A tryptophan sits in a helix of the target, about one turn from a glutamate, so that a broad aromatic ring and a negative charge share the same patch of surface. The target is a Fusarium protein, or possibly one domain of it, listed as "Chromosome 4, complete genome". The binder is an antibody Fv. Every structure and outcome described here is a computed prediction, and none has been measured.

Target sequence: MAVITALQKYVREHVLVTWLTETFGGRDTGVWSIEELVGGKDGTWKVTSPEAITEDQQTILAEKSQPKRALTFGAKK

Starting binder: VH: QVQLVQSGAEVKKPGSSVKVSCKASGYTFTDSYISWVRQAPGQGLEWIGGIIIKYGITNYNAKFQGRVTITVDKSTTTAYMELSSLRSEDTAVYFCARKSITKFERGLRVWGQGTTVTVSS VL: DIQMTQSPSSLSASVGDRVTITCKASQSIYDALAWYQQKPGKAPKFLIYAADERGSGVPDRFSGSGSGTDFTLTISSLQPEDFATYFCQQQHDASYTFGQGTKLEIK

Structure prediction before any mutation:
Amino acid sequence: MAVITALQKYVREHVLVTWLTETFGGRDTGVWSIEELVGGKDGTWKVTSPEAITEDQQTILAEKSQPKRALTFGAKK
Amino acid sequence: QVQLVQSGAEVKKPGSSVKVSCKASGYTFTDSYISWVRQAPGQGLEWIGGIIIKYGITNYNAKFQGRVTITVDKSTTTAYMELSSLRSEDTAVYFCARKSITKFERGLRVWGQGTTVTVSS
Amino acid sequence: DIQMTQSPSSLSASVGDRVTITCKASQSIYDALAWYQQKPGKAPKFLIYAADERGSGVPDRFSGSGSGTDFTLTISSLQPEDFATYFCQQQHDASYTFGQGTKLEIK
């Protein structure tokens, strides 16, 4: 049964796709899909998947979507 | 404490099959991706395939498609890799390795000890 | 499949040296790159995921960098236990391809 999660945080496409592939299998399996939400410019996604993307998972994906230099400075401060 | 313990060495004739087991302990078996990787003598690592246990979804390296089957037995927390139509080129050490599908740290963190498969006449 | 090419195939170095190993992907894998260390007769050991994230318990002399197609593993001050073969692996798609390996030998 598929569940829809509208991500509430900025997540880069490749970060999301890699995580979905590792969690649910390759895109070619058809068990998940993503579509960019209307407006498209803020990096938010509608994800269809076997289970919801939890708030904690969204937070981790958003953290991994930050530029490495910016994340390093912010996280250490 | 997470462990993967593999079955013992095998000597096989060309054209036969081998089934290697990988017994897992110390974690929730269903939150795992189990990967199979081989290494021929003096060679690098070659990914064979893997299974996302919770969903039963398998992926295979195209080189092995049609000759390899990866299965699990959840009641014994054991994964299996069966390679058929063996050739001398299949002589290698076969490893199972695990990564979590629930943690973001997504490397193959835990490895079995390896199973030597020798294919000879 | 995404091809992963490592260089050099082998190198010799002394304890205390800074060494650099590279890995090149045949197409962009963004930062989906892991590094492993393998000693003879042993299973590989996980070092780095996401190009630059050290695994738990991995010494901080190991560092990774890169994105897109070009990646680097650096050992800042080589220790005797670091002589091994190093492999990169792409984790961008479900083919999970390894590089051919870089053998690091004592000089």
């Amino acid at each position: 049964m598929a569940v829809i999660t509208a991500l509430q945080k900025y997540v880069r496409e490749h970060v999301l796709v890699t995580w979905l592939t590792e969690t649910f299998g390759g895109r070619d399996t058809g068990v998940w899909s993503i579509e960019e939400l209307v407006g498209g410019k803020d990096g938010t996604w509608k994800v269809t998947s076997p289970e919801a993307i939890t708030e904690d998972q969204q937070t981790i994906l958003a953290e991994k979507s930050q530029p490495k230099r910016a994340l390093t400075f912010g996280a250490k401060k | 404490q997470v462990q993967l313990v593999q079955s013992g060495a095998e000597v096989k004739k060309p054209g036969s099959s081998v089934k290697v087991s990988c017994k897992a302990s110390g974690y929730t078996f269903t939150d795992s991706y189990i990967s199979w990787v081989r290494q021929a003598p003096g060679q690098g690592l070659e990914w064979i395939g893997g299974i996302i246990i919770k969903y039963g979804i398998t992926n295979y390296n195209a080189k092995f498609q049609g000759r390899v089957t990866i299965t699990v037995d959840k009641s014994t927390t054991t994964a299996y890799m069966e390679l058929s139509s063996l050739r001398s080129e299949d002589t290698a050490v076969y490893f199972c390795a695990r990564k979590s599908i629930t943690k973001f740290e997504r490397g193959l963190r835990v490895w079995g000890q390896g199973t030597t498969v020798t294919v000879s006449s | 499949d995404i091809q992963m090419t490592q260089s050099p195939s082998s190198l010799s170095a002394s304890v205390g040296d800074r060494v650099t190993i590279t890995c090149k992907a045949s197409q962009s894998i963004y930062d989906a790159l892991a590094w492993y260390q393998q000693k003879p007769g042993k299973a590989p050991k996980f070092l780095i995921y996401a190009a630059d994230e050290r695994g738990s318990g991995v010494p901080d002399r190991f560092s990774g960098s890169g994105s897109g197609t070009d990646f680097t593993l650096t050992i800042s001050s080589l220790q005797p236990e670091d002589f091994a073969t190093y492999f990169c692996q792409q984790q961008h798609d479900a083919s999970y391809t390894f590089g051919q390996g870089t053998k690091l030998e004592i000089k």

Binder residues carry H: for the heavy chain or L: for the light chain, and target residues have no prefix. Numbering runs sequentially along each chain and follows no antibody scheme. Each round makes one or two swaps in the working design, which is the best design so far.

At the start, CDR-H2 lies against target Phe24, Val31, Pro50 and Glu51. CDR-H3 meets the helical residues Trp19, Glu22, Thr23, Ile60, Leu61 and Lys64, while the light chain reaches His14, Lys64 and Lys68.

Problem 1. Are H:Lys99 to Gln and L:Tyr49 to Ile, made together, likely to harm binding?

Solution. Yes, they are predicted to be harmful. H:Lys99 in CDR-H3 only brushes Glu22, and the framework residue L:Tyr49 only brushes Lys64. The variant cannot be placed confidently on the target. Losing a positive charge near a glutamate may matter, as may losing the ring, but the round does not separate them.

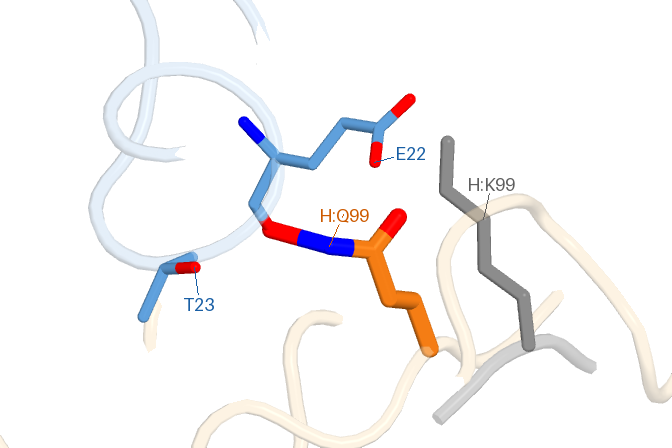
H:Lys99 to Gln beside Glu22 and Thr23, with the old side chain gray, the new one orange and target residues blue. In every panel, a dashed line is a polar contact in that particular model; the text follows the consensus of the predictions, so the two can differ.

Problem 2. Say what H:Arg106 to Phe does to the interaction with the target.

Solution. It loosens the predicted interaction. This CDR-H3 arginine rests against Glu22, forms a salt bridge with it and hydrogen-bonds to Thr23. Phenylalanine can make neither polar link, which plausibly explains the loss in this design, though the variant's own contacts are uncertain.

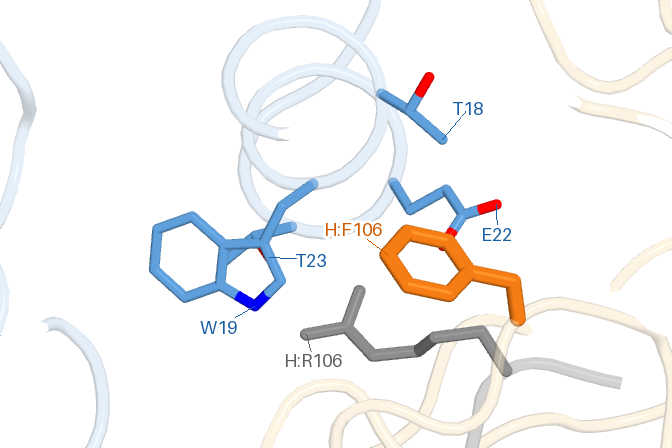
H:Arg106 to Phe, with target Thr18, Trp19, Glu22 and Thr23.

Problem 3. Does L:Tyr30 to Arg strengthen binding to the target?

Solution. No, predicted binding gets weaker. L:Tyr30 in CDR-L1 lies against His14, and no reliable arrangement emerges with arginine there. A flat aromatic ring may suit the histidine better than a flexible, positively charged chain does.

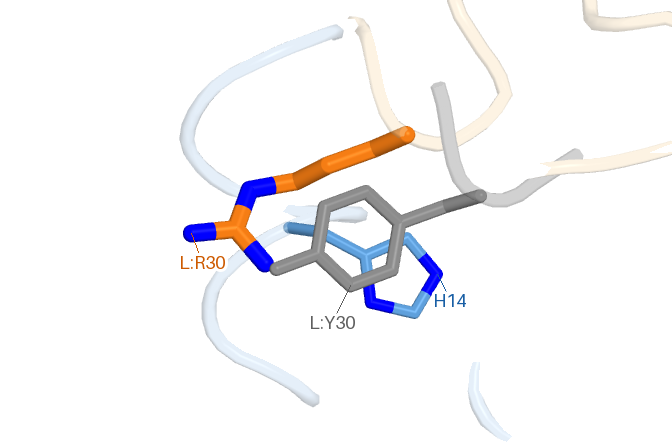
L:Tyr30 to Arg, next to target His14.

Problem 4. Does H:Ile57 to Val make the association less stable?

Solution. No, the modelled association becomes far more stable, and the swap enters the working design. Isoleucine at this CDR-H2 position contacts Val31, whereas valine contacts both Val31 and Thr29. Valine keeps the branched, nonpolar shape with one carbon fewer, which may let the loop settle more closely against the target.

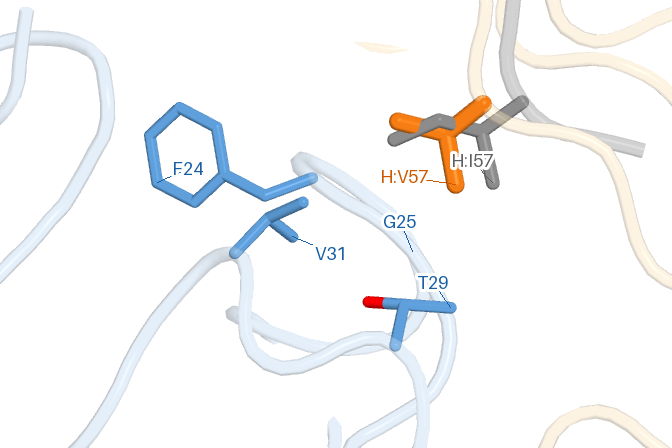
H:Ile57 to Val, with target Phe24, Gly25, Thr29 and Val31.

Problem 5. Is a variant with H:Ile101 to Leu and L:Asp52 to Phe better than the working design, worse, or the same?

Solution. Worse, by prediction. In CDR-H3, isoleucine and leucine alike only graze Glu22 and Thr23. In CDR-L2, L:Asp52 forms a salt bridge with Lys68, while phenylalanine finds no lasting contact. Elsewhere, H:Phe104 loses its packing against Trp19 and Leu61. The broken charge pair is a likely contributor, but either swap could be involved.

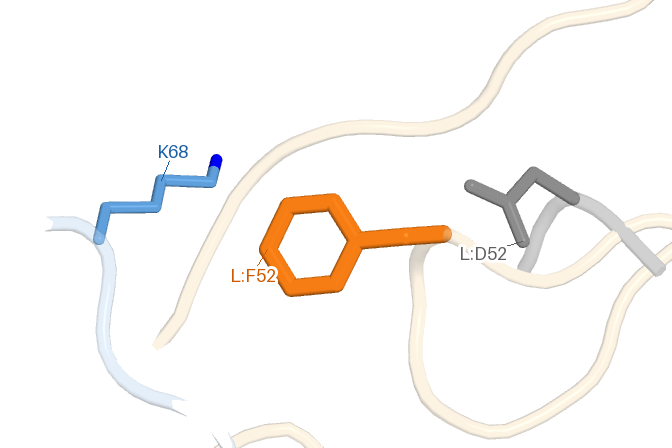
L:Asp52 to Phe, near target Lys68.

Problem 6. What is the verdict on H:Arg106 to Phe, now with H:Val57 in place?

Solution. It is predicted to be strongly detrimental. Arginine both lies against Glu22 and pairs with its charge. Phenylalanine keeps the packing and adds Trp19, but gives up the salt bridge. In this setting, the aromatic contact apparently does not repay that loss.

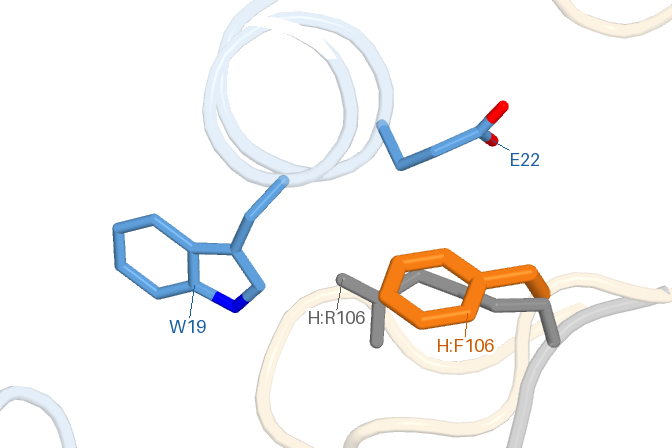
H:Arg106 to Phe, beside target Trp19 and Glu22.

Problem 7. Are H:Tyr55 to His and L:Tyr30 to Pro likely to harm binding?

Solution. Yes, the expected harm is large. H:Tyr55 in CDR-H2 nestles against Phe24, Pro50 and Glu51 and hydrogen-bonds to Glu51, while L:Tyr30 meets His14. The variant's position on the target is unresolved. Histidine has a shorter reach than tyrosine, and proline removes an aromatic ring while constraining the backbone, so both swaps may contribute.

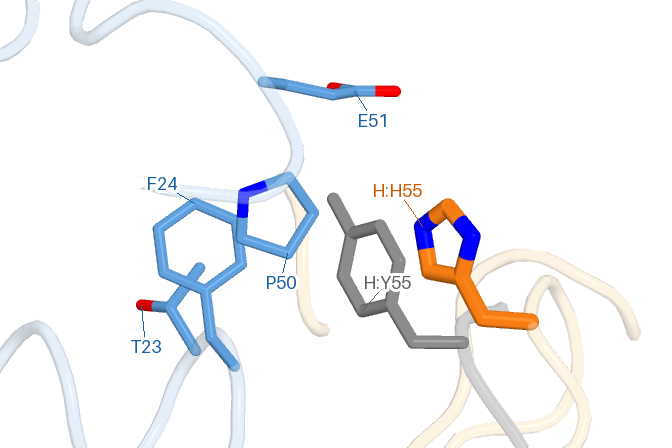
H:Tyr55 to His, laid onto the earlier design's pose, with target Thr23, Phe24, Pro50 and Glu51.

Problem 8. Say what H:Ile52 to Val and H:Ile101 to Pro do to the interaction.

Solution. They loosen the computed interaction. H:Ile52 in CDR-H2 presses against Phe24, but the shorter valine merely skims the stretch from Glu22 to Gly25. H:Pro101 loses even the faint contact that isoleucine has with Glu22 and Thr23, and the salt bridge from H:Arg106 to Glu22 disappears. Poorer reach, a reshaped CDR-H3 or both could be responsible.

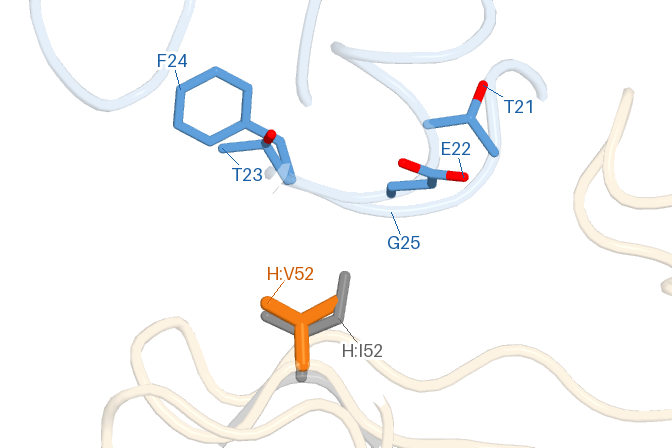
H:Ile52 to Val, with the target stretch from Thr21 to Gly25.

Problem 9. Do H:Lys54 to Val and H:Tyr55 to Met strengthen binding?

Solution. No, predicted binding gets much weaker. These CDR-H2 neighbours both hold Glu51, the lysine by a salt bridge and the tyrosine by a hydrogen bond, and the tyrosine also covers Phe24 and Pro50. The new contacts cannot be read with confidence, but two nonpolar side chains would presumably leave Glu51 without its polar partners.

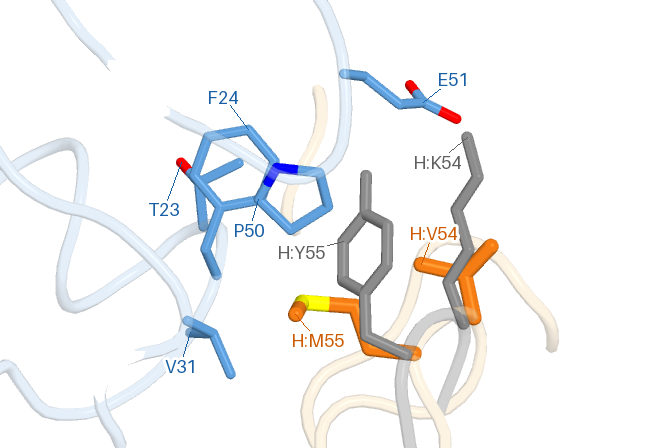
H:Lys54 to Val and H:Tyr55 to Met, laid onto the earlier design's pose, with target Phe24, Val31, Pro50 and Glu51.

Problem 10. Do H:Arg106 to Pro and L:Ala94 to Ser make the association less stable?

Solution. Yes, it is predicted to be far less stable. Proline hardly reaches Glu22, so the arginine's packing and salt bridge are gone, although H:Lys99 now rests against that glutamate. In CDR-L3, alanine and serine both skim Thr21 and Gly26. The contacts point toward the proline, but this round does not isolate it.

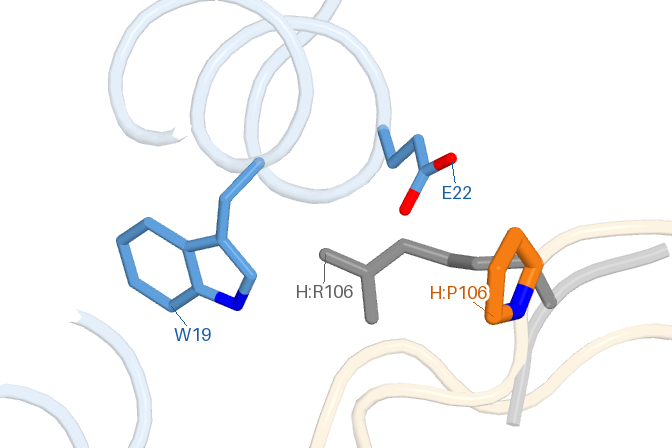
H:Arg106 to Pro, with target Trp19 and Glu22.

Problem 11. Is the H:Arg106 to Leu variant better than the working design, worse, or the same?

Solution. Far worse in predicted binding. Leucine makes only glancing contact with Thr18 and Glu22, in place of the arginine's packing and salt bridge at Glu22. H:Lys99 again gains contact with the glutamate without rescuing the design. Nonpolar character alone seems insufficient here.

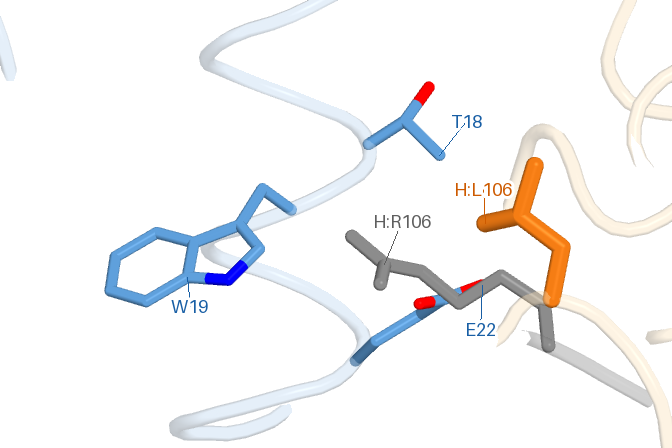
H:Arg106 to Leu, with target Thr18, Trp19 and Glu22.

Problem 12. What is the verdict on H:Asn59 to Tyr?

Solution. Strongly detrimental, according to the prediction. This CDR-H2 asparagine lightly touches Gly25, Gly26 and Thr29, and the tyrosine variant has no dependable placement. Such faint contacts do not explain so large a loss. One possibility is that a bulky ring has no room beside the target's glycine loop.

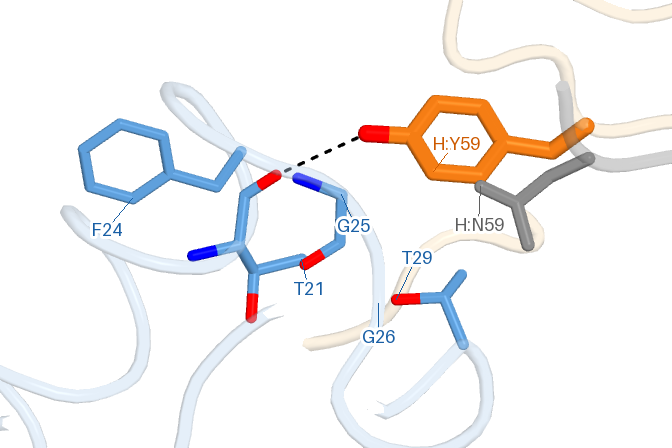
H:Asn59 to Tyr, with target Thr21, Phe24, Gly25, Gly26 and Thr29.

Problem 13. Are H:Lys54 to Arg and L:Tyr30 to Ser likely to harm binding?

Solution. Yes, they are predicted to be very harmful. Beforehand, H:Lys54 pairs with Glu51 and L:Tyr30 leans on His14. Afterward, the complex is too uncertain to interpret. Arginine keeps the positive charge whereas serine discards the ring, so suspicion falls more on the serine, without proof.

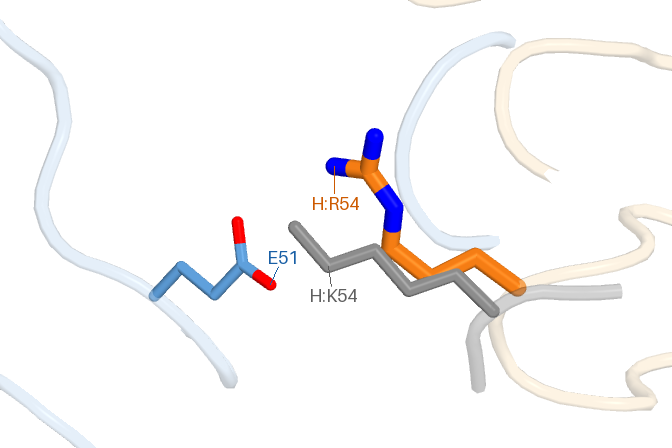
H:Lys54 to Arg, near target Glu51.

Problem 14. Say what L:Gln91 to Tyr does to the interaction.

Solution. It tightens the predicted interaction and joins H:Val57 in the working design. Glutamine at this CDR-L3 position scarcely reaches Thr18 and Glu22, while tyrosine sits against both. These residues lie about a turn apart on one face of a helix, and the ring probably fills spare space beside them.

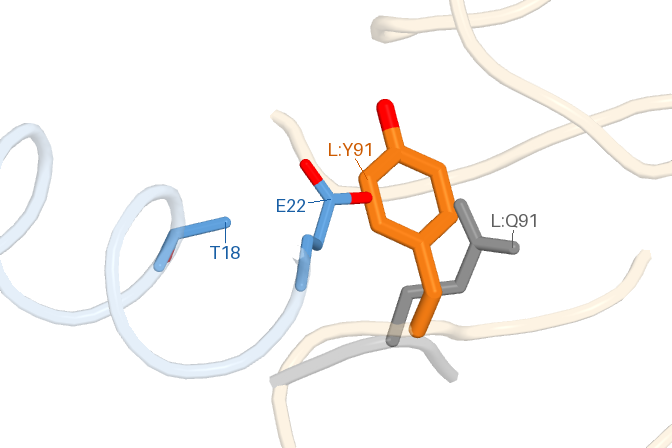
L:Gln91 to Tyr, with target Thr18 and Glu22.

Problem 15. Does H:Phe104 to Asn strengthen binding?

Solution. No, modelled binding gets weaker. This CDR-H3 phenylalanine sits among Trp19, Gln57, Ile60, Leu61 and Lys64. Asparagine keeps only the packing with Ile60 and gains a hydrogen bond to Lys64, while H:Tyr55 loses its hydrogen bond to Glu51. A small polar group seems a poor substitute for a ring on this largely hydrophobic patch.

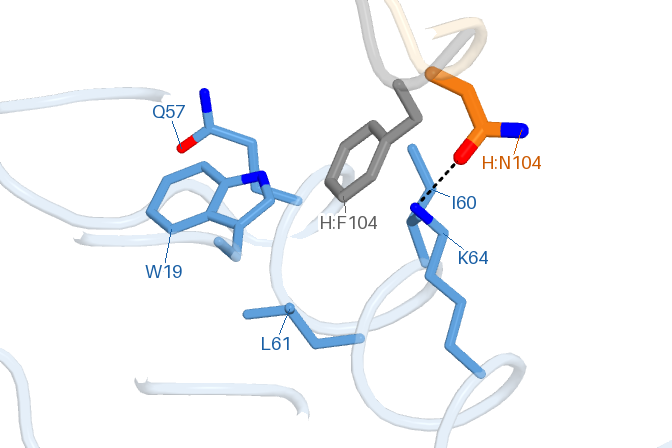
H:Phe104 to Asn, among target Trp19, Gln57, Ile60, Leu61 and Lys64.

Problem 16. Does H:Gly56 to Asp make the association less stable?

Solution. No, predicted stability is about the same, and the swap is not kept. Neither glycine nor aspartate makes lasting contact with the target from this CDR-H2 position, which probably explains why the added charge matters little.

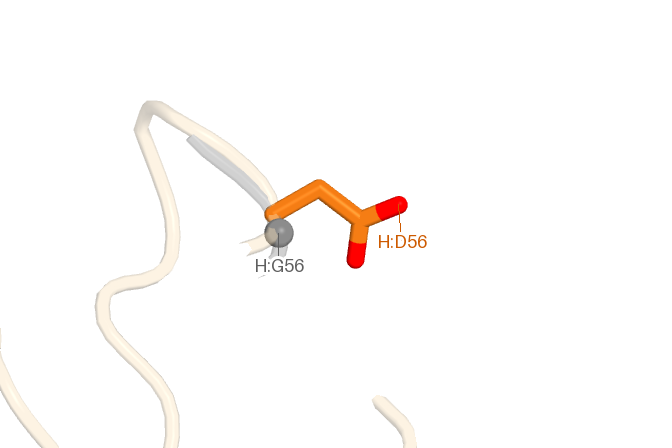
H:Gly56 to Asp, with no target residue close enough to be drawn.

Problem 17. Is a variant with H:Lys54 to Arg and H:Arg106 to Phe better than the working design, worse, or the same?

Solution. Better in predicted binding, and both swaps are kept. H:Arg54 preserves the salt bridge to Glu51. H:Arg106 lies against Glu22 and hydrogen-bonds to Thr23, whereas H:Phe106 lies against Trp19 and Glu22. Nearby, H:Ile101 gains packing with Thr23.

The same phenylalanine loses in rounds 2 and 6, but there it replaces an arginine that forms a salt bridge with Glu22. In the working design with L:Tyr91, that bridge is already absent, so the arginine may be cheaper to give up. H:Arg54 may also contribute, and neither swap can take the credit alone.

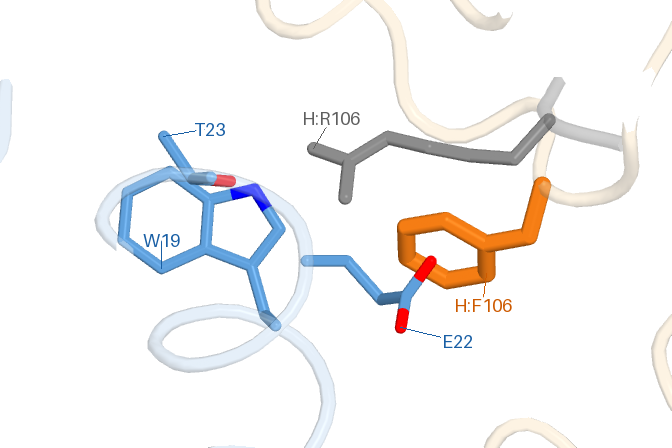
H:Arg106 to Phe, with target Trp19, Glu22 and Thr23.

The best design overall carries H:Lys54 to Arg, H:Ile57 to Val, H:Arg106 to Phe and L:Gln91 to Tyr. It is predicted to bind far better than the start, and its interface is modelled with confidence.

Final binder: VH: QVQLVQSGAEVKKPGSSVKVSCKASGYTFTDSYISWVRQAPGQGLEWIGGIIIRYGVTNYNAKFQGRVTITVDKSTTTAYMELSSLRSEDTAVYFCARKSITKFEFGLRVWGQGTTVTVSS VL: DIQMTQSPSSLSASVGDRVTITCKASQSIYDALAWYQQKPGKAPKFLIYAADERGSGVPDRFSGSGSGTDFTLTISSLQPEDFATYFCQQYHDASYTFGQGTKLEIK

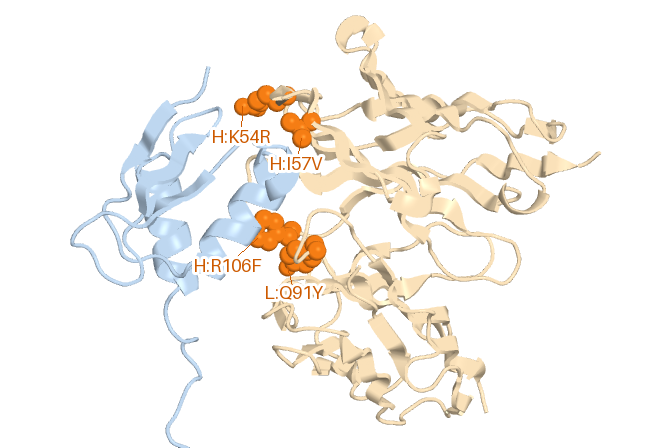
The whole final complex, with the target pale blue, the binder pale orange and the side chains that differ from the start as orange spheres.

The predictions favor a binder that surrounds Glu22 with rings while still giving it polar partners. L:Tyr91 covers Thr18 and Glu22, and H:Phe106 covers Trp19 and Glu22. H:Lys99 supplies a salt bridge to the glutamate and a hydrogen bond to its backbone, and L:Tyr96 also hydrogen-bonds to it. Phenylalanine at H:106 is favored only in the company of L:Tyr91 and H:Arg54. In the earlier designs, arginine does better than every replacement tried.

Around that centre, they favor a large aromatic side chain at H:104 for the patch of Trp19, Ile60 and Leu61, and tyrosine at L:30 for His14. In CDR-H2, the preferred set is isoleucine at H:52 against Phe24, tyrosine at H:55 against Phe24, Pro50 and Glu51, and the compact valine at H:57 against Thr29. Isoleucine at H:101 meets Thr23, a positive charge at H:54 pairs with Glu51, and a negative charge at L:52 pairs with Lys68. Several of these preferences rest only on paired swaps and are less certain.

The predictions argue against a small polar residue at H:104, leucine at H:106, arginine at L:30 and a bulky ring at H:59. With the same caution about paired swaps, they also argue against proline at the loop positions tried and against removing the binder's polar partners for Glu51 and Lys68.